Designing a helical minibinder against NuoE

How can a small protein cover a surface that mixes oily side chains, exposed backbone and charges of both signs? That is the problem posed by this site on NuoE, a subunit of bacterial NADH-quinone oxidoreductase. Every structure here is computed, and every outcome is a forecast of binding rather than a measurement.

The target: MKLRERLLEEFSQEDLERVGKIFERYRGKPGALIPVLEEVQAVTGYLPDLLQEWIAVGMNVPMARVFGVVTFYSFFSRVPKGRHQIKVCLGTACYVRGAGKILERLESELGVKEGSVTPDRKFSLQSLRCVGACVLAPVMMVGEDTYGQVQPEKVKEILATY

The starting binder, 75 residues long: DEEEERRREIERLAGIYEEVVESVKFMKEEGDTDEERIRKLASEVFETFAELAEEDEEAYEALKPYYEEFERLLQ

Backbone model:
């Protein structure tokens, strides 16, 4: 499998060996996906798509299931962490209530695209896909703070408090 | 198609809820449970389910068995 060679471009050999040992520890234990994801993230710092693919293979779980869980929980990150992690819910109901415009405004204000960290590492920006039927939509999170019914014109003001 | 995409969303959420249920079962079986950790996993499930109860009766009914099993695990 060539995934490990591609992952070495992003993670150290030592970290990837530790990830492999996590798979060995949970091998043959059904229901271990979330614990595995947590332990791997504790080693690597974040869970990019290639690493999720390796987890899917190592745990014999469909990639769609891995991606679903990783994007459901705000404490998982698909990108390197900024000092303040920004997450926007793009589930269907949130999107029709304007979450796409919130994301566009964040990208404009931060000068980066979704799935990136700002050059000064102050903010990281990613989307997540929760249930999508949300009375709080559109929802934006910065670190542990949650902002509901966010309007695009308020994004700059919110970011300024960090 | 909106109807087909909606069914896929419900299936996606059901899969996620199932994974959460299975992971909590695994944690309890290993005896390595951390109540704060389990509460953290549970909060997102409770929040999303409560929202469905108000906004999407079909998804609510489809996910209710998974939610009820999760509730039993937390007692």
């Amino acid at each position: 499998m060539k995934l490990r060679e591609r992952l070495l471009e992003e993670f150290s050999q030592e970290d990837l060996e530790r990830v492999g040992k996590i798979f060995e520890r949970y091998r043959g234990k059904p229901g271990a996906l979330i614990p595995v994801l947590e332990e791997v993230q504790a080693v690597t710092g974040y869970l990019p798509d290639l690493l999720q693919e390796w987890i899917a293979v190592g745990m014999n779980v469909p990639m769609a299931r891995v991606f679903g869980v990783v994007t459901f929980y705000s404490f998982f990150s698909r990108v390197p962490k900024g000092r303040h992690q920004i997450k926007v819910c793009l589930g269907t109901a949130c999107y029709v209530r304007g979450a796409g415009k919130i994301l566009e405004r964040l990208e404009s204000e931060l000068g980066v695209k979704e799935g990136s960290v700002t050059p000064d590492r102050k903010f990281s920006l990613q989307s997540l896909r929760c249930v999508g039927a949300c009375v709080l939509a559109p929802v934006m999170m910065v670190g542990e703070d949650t902002y509901g019914q966010v309007q695009p014109e308020k994004v700059k003001e919110i970011l300024a408090t960090y | 198609d909106e109807e087909e995409e909606r069914r896929r969303e419900i299936e996606r959420l059901a899969g996620i809820y199932e994974e959460v249920v299975e992971s909590v079962k695994f944690m309890k079986e290993e005896g390595d449970t951390d109540e704060e950790r389990i509460r953290k996993l549970a909060s997102e499930v409770f929040e999303t389910f409560a929202e469905l109860a108000e906004e999407d009766e079909e998804a609510y009914e489809a996910l209710k068995p998974y939610y009820e099993e999760f509730e039993r695990l937390l007692q």

The binder's first two helices lie across the site. Each round makes its substitutions together in the running best and is compared with it. Substituted residues belong to the binder, and the residues they touch belong to the target.

1. We begin with R12W, I16S and E22Q. R12 hydrogen-bonds to the backbone of R129, I16 rests on G68 and F72, and E22 grazes G31. Predicted binding is far weaker. W12 reaches G68, F72 and R129, but S16 loses G68, and binder L41 loses Y73. A small polar serine may be poor cover for this nonpolar patch.

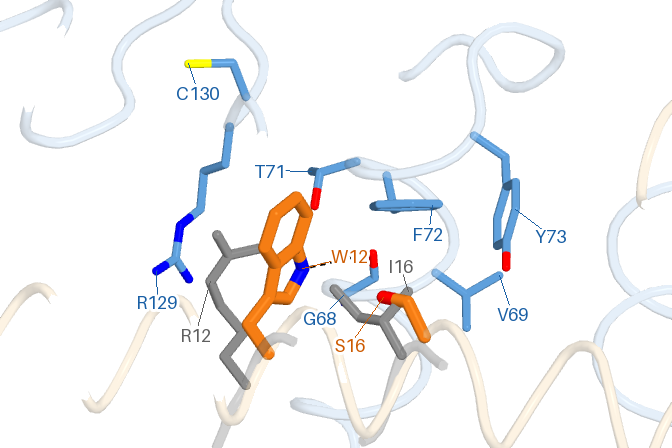
R12W and I16S near target G68, F72 and R129, with old side chains gray, new ones orange and target residues blue. These views use one predicted model apiece and draw its polar contacts as dashes; the text goes by what most predictions agree on, which may be fewer bonds.

2. Next come E44D, L52K and E55K. E44 lies against F72 and Y73, L52 against V131, and E55 against A133. The variant ranks worse. The shorter D44 keeps only Y73, K52 hardly reaches V131, and K55 has no steady partner. The second helix probably suffers from thinner packing.

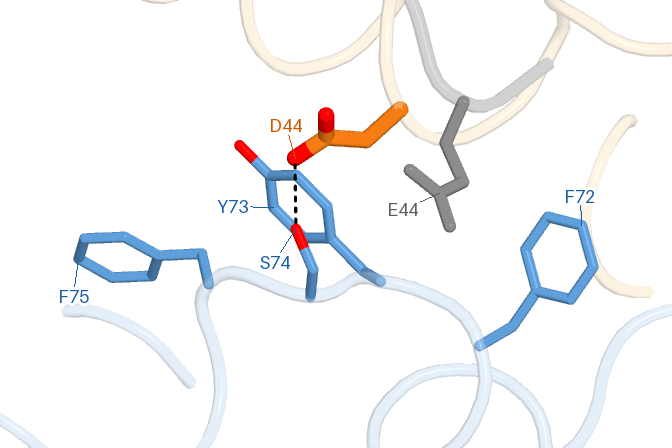
E44D beside target F72 and Y73.

3. Now take L13V, V20F and E55R, where the old residues touch V131, the I34 and Y73 pair, and A133, respectively. The calculation disfavors this combination. V13 keeps V131, F20 adds F72, and R55 moves to V135. Binder L41 loses its backbone hydrogen bond to Y73, so the bulky ring may be displacing its neighbors.

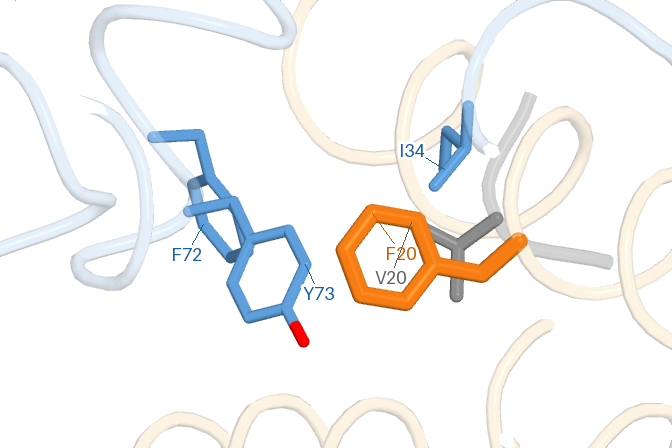
V20F among target I34, F72 and Y73.

4. This round tries L13Q, R37K and E51K. L13 packs against V131, R37 forms a salt bridge with E38, and E51 meets C134. The result is a poorer predicted binder. Q13 trades packing for a hydrogen bond to the V131 backbone, K37 keeps the bridge but packs less, and K51 shifts to A133. Lost nonpolar contact is a plausible cost.

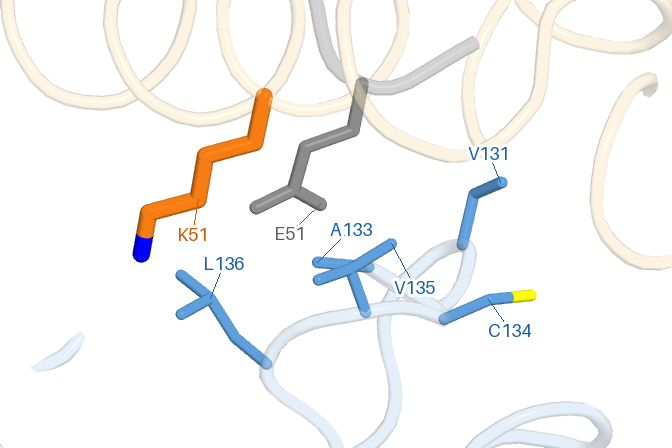
E51K near target A133 and C134.

5. E18R and E19K reverse two charges. E18 sits at the edge of R65, while E19 pairs with it and also touches L33 and V69. This design is far inferior by the score. No reliable bound arrangement emerges, so we cannot read new contacts, but repulsion from R65 is a natural explanation.

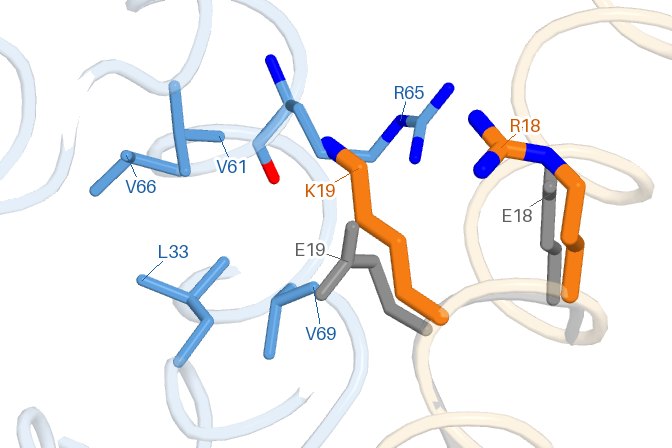
E18R and E19K near target L33, R65 and V69, with the variant laid onto the earlier design's pose.

6. Consider L13V, M27Q and E51D, at residues that touch V131, P35 and C134, respectively. The design ranks much worse. V13 and D51 have no steady contact, and Q27 only brushes P35. V13 did hold V131 in round 3, so the combination may be loosening both ends of the interface.

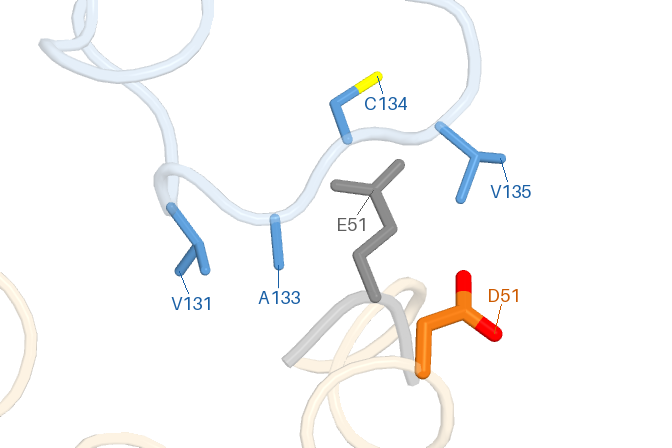
E51D near target V131, A133 and C134.

7. The starting design now receives S23T and E44H. S23 hydrogen-bonds to the backbones of G31 and I34 and packs against I34, while E44 lies on F72 and Y73. Predicted binding is stronger, and this becomes the running best. T23 loses the I34 hydrogen bond but adds packing on P35. H44 keeps both rings, reaches C130 and hydrogen-bonds to the F72 backbone. An extra methyl and a polar ring both plausibly suit these surfaces, though we cannot divide the credit.

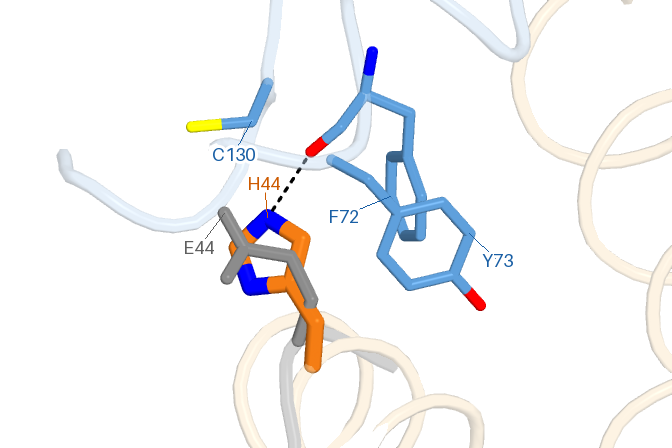
E44H beside target F72, Y73 and C130.

8. We move to E5R, V20A and E29R. E5 grazes T92, V20 now rests on Y73, and E29 has no steady partner. The variant is superior by the score, so all three join the running best. R5 makes no lasting contact, A20 scarcely meets Y73, and R29 hydrogen-bonds to the P30 backbone. Binder E30 pairs with target K29, although binder E9 loses its bridge to R129. The new hydrogen bond may help, as may removing an acid near binder E30.

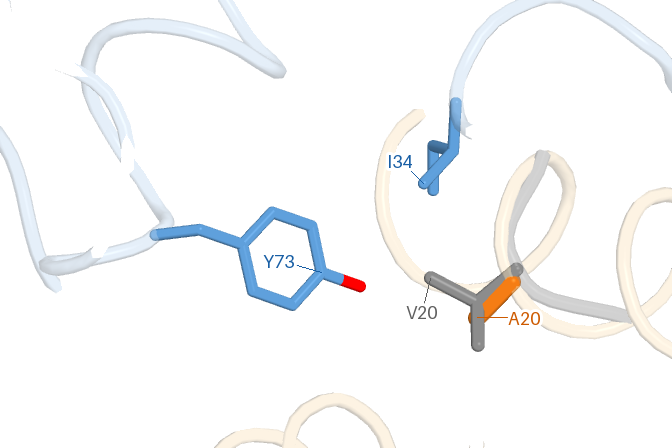
V20A near target I34 and Y73.

9. Here we have F26M, R37Q and K40R. F26 nestles among target Y26, K29, G31, A32 and P35. R37 and K40 both pair with E38, and touch P35 and F75, respectively. The calculation disfavors the change. M26 loses K29 and P35, Q37 reduces a salt bridge to a hydrogen bond, and R40 keeps the lysine's partners. Either loss could be responsible.

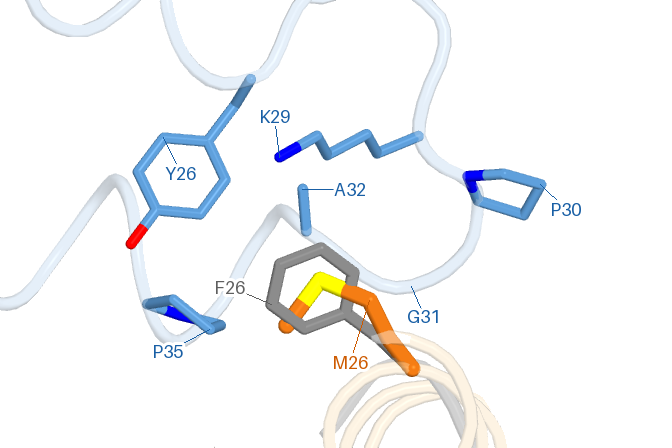
F26M among target Y26, K29, G31, A32 and P35.

10. The next set is R12M, I16V and L41I. R12 leans on R129, I16 on G68 and F72, and L41 on I34 and Y73. The ranking is essentially unchanged, and the running best stays. All those contacts survive, and M12 adds G68. These positions seem to accept similar nonpolar surfaces.

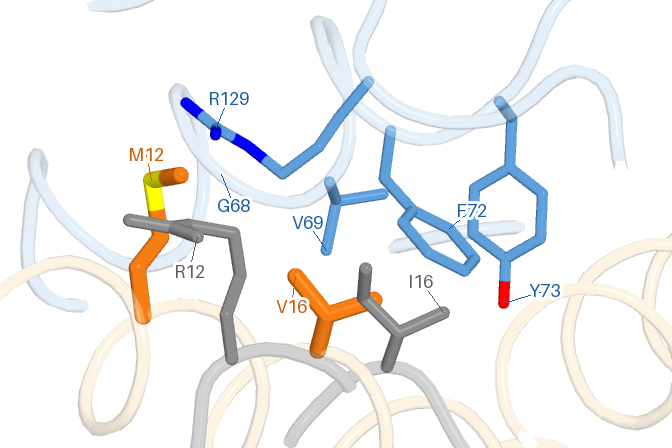
R12M and I16V near target G68, F72 and R129.

11. F26M and R37Q return, this time without K40R. Again F26 starts in its pocket by target Y26 and P35, and R37 is paired with E38. Predicted binding is much weaker. M26 touches only P30, G31 and A32, while Q37 just hydrogen-bonds to E38. Comparison with round 9 suggests that R40 cushioned the loss there, perhaps by holding E38 more effectively.

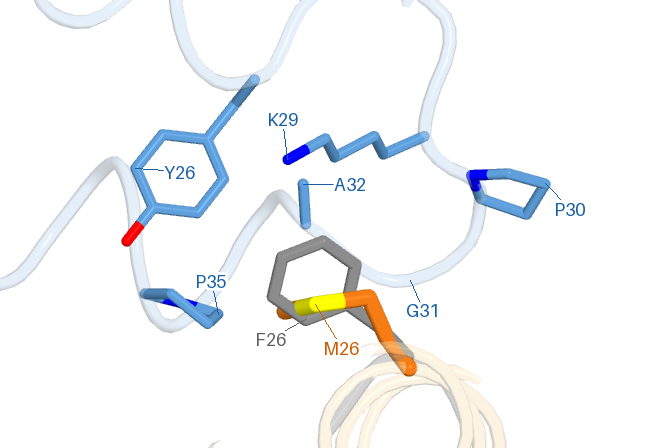
F26M near target Y26, P30, G31 and A32.

12. We turn to E9S, L41M and E55Y. E9 skims T92 and the loop around V131, and L41 covers I34 and Y73. E55 touches A133 and V135, hydrogen-bonding to the latter's backbone. The calculation has no real preference, so nothing is kept. S9 loses contact, M41 keeps both partners, and Y55 finds A93 and a hydrogen bond to R97. New contacts may simply offset old ones.

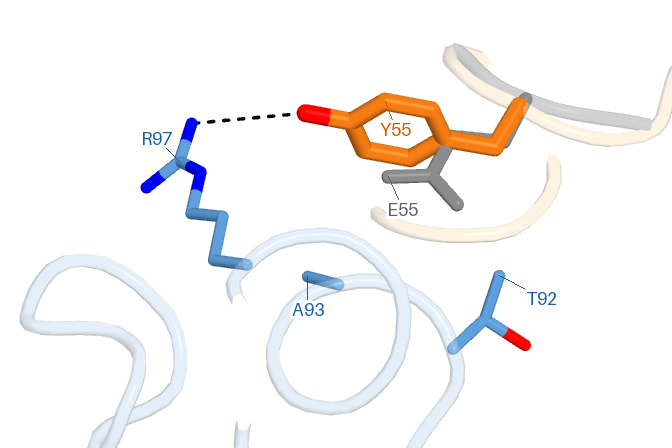
E55Y near target A93 and R97, with the old binder laid onto the new pose.

13. Now R12M is paired with T48N. R12 rests on R129, and T48 on F72 and V131. The two designs rank about level, and we retain the running best. M12 again adds G68, N48 keeps only F72, and binder E9 regains its bridge to R129. Small gains and losses apparently cancel.

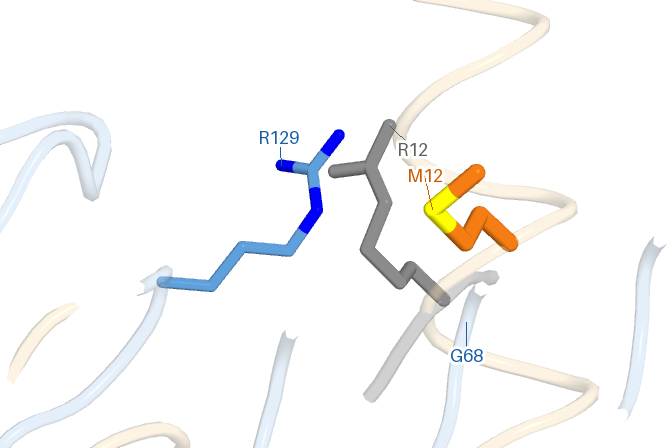
R12M beside target G68 and R129.

14. Then come F26D and R37M. F26 fills the pocket between target Y26 and P35, and R37 packs on P35 and pairs with E38. This is a far poorer predicted binder. D26 barely reaches P30, and M37 packs on I34, P35 and E38 without a salt bridge. Binder R29 and E30 lose their polar links too. A short acid is probably ill suited to replace a ring here.

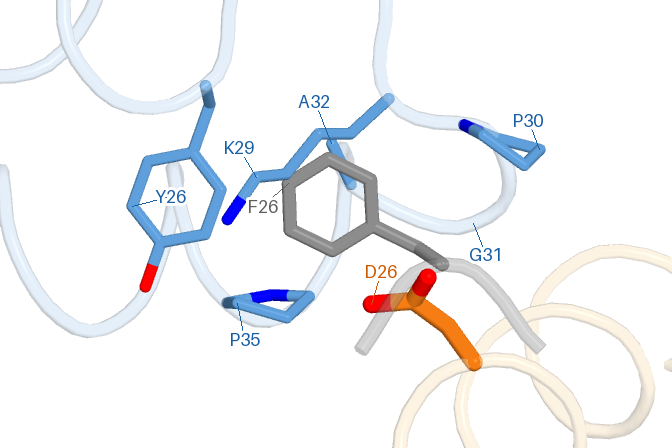
F26D near target Y26, P30 and P35.

15. This round combines F26W and K40I. F26 occupies the same pocket, while K40 pairs with E38 and touches F75. The variant is inferior by the score. W26 keeps all the pocket contacts except K29, and I40 holds F75 but cannot form the salt bridge. The missing charge, the larger ring or both may account for the drop.

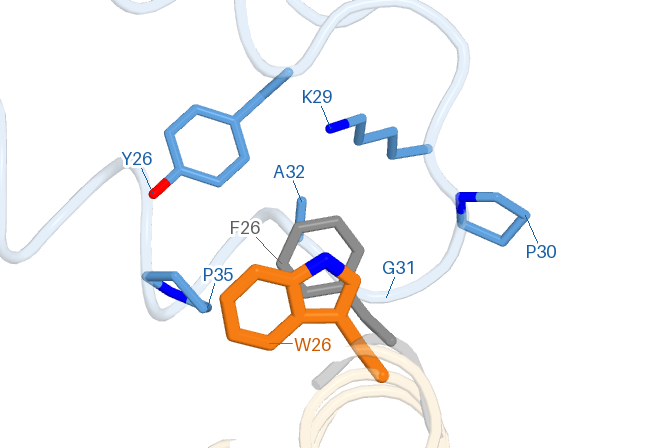
F26W among target Y26, K29, G31, A32 and P35.

16. Take E19D, E22W and T48N. E19 pairs with R65 and packs on L33, I34 and V69, E22 grazes G31, and T48 touches F72 and V131. Predicted binding hardly moves, and the running best stands. D19 keeps only V69, W22 makes glancing contacts, and N48 loses V131. The contacts do not explain this tolerance, although the negative charge facing R65 remains.

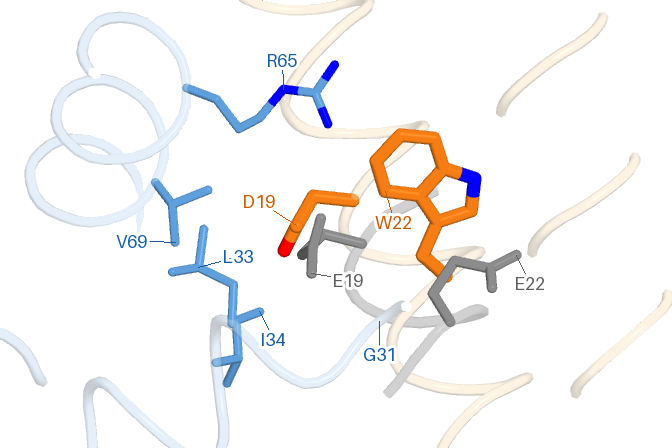
E19D and E22W near target G31, R65 and V69.

17. Here the substitutions are G15Q, T23S and F26L. G15 lies just within reach of R65, T23 packs on I34 and P35, and F26 sits in its pocket. The design ranks worse. Q15 and S23 keep their predecessors' partners, but L26 loses G31 and P35, and binder E18 loses a salt bridge to R65. Leucine may fill the pocket less completely.

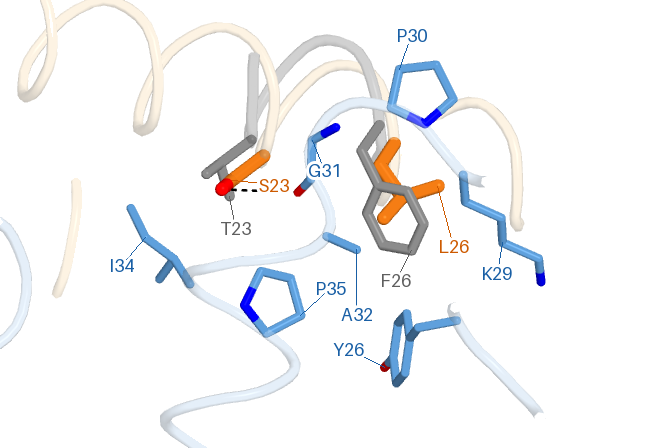
F26L and T23S near target Y26, G31, I34 and P35.

The overall best comes from round 8 and carries E5R, V20A, S23T, E29R and E44H. It ranks better than the start, and its interface is predicted with confidence.

Its sequence: DEEERRRREIERLAGIYEEAVETVKFMKREGDTDEERIRKLASHVFETFAELAEEDEEAYEALKPYYEEFERLLQ

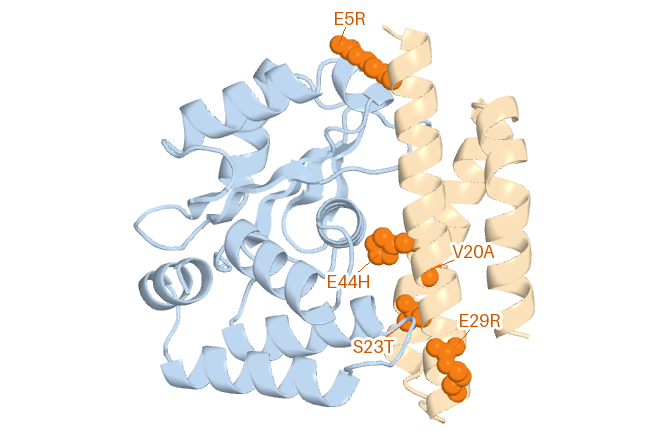
The final complex, with the target pale blue, the binder pale orange and side chains that differ from the start as orange spheres.

So what does this target want? The predictions favor phenylalanine at binder position 26, in the pocket by target Y26 and P35. Every variant replacing it fares worse, though none changes it alone. They favor nonpolar side chains at binder positions 13, 16, 41 and 52, covering target I34, F72, Y73 and V131. Binder T23 suits target I34 and P35, and binder H44 suits the target's aromatic loop. Both arrive together, as do a small A20 and an R29 that reaches the target backbone.

Around that core, the predictions favor acids at binder positions 18 and 19 facing target R65, and bases at 37 and 40 facing target E38. Binder positions 12 and 48 look more forgiving. The changes to avoid, judged from combined substitutions, are positive charge opposite R65, loss of the salt bridges to E38, a bulky ring at position 20, and short polar residues in place of nonpolar packing.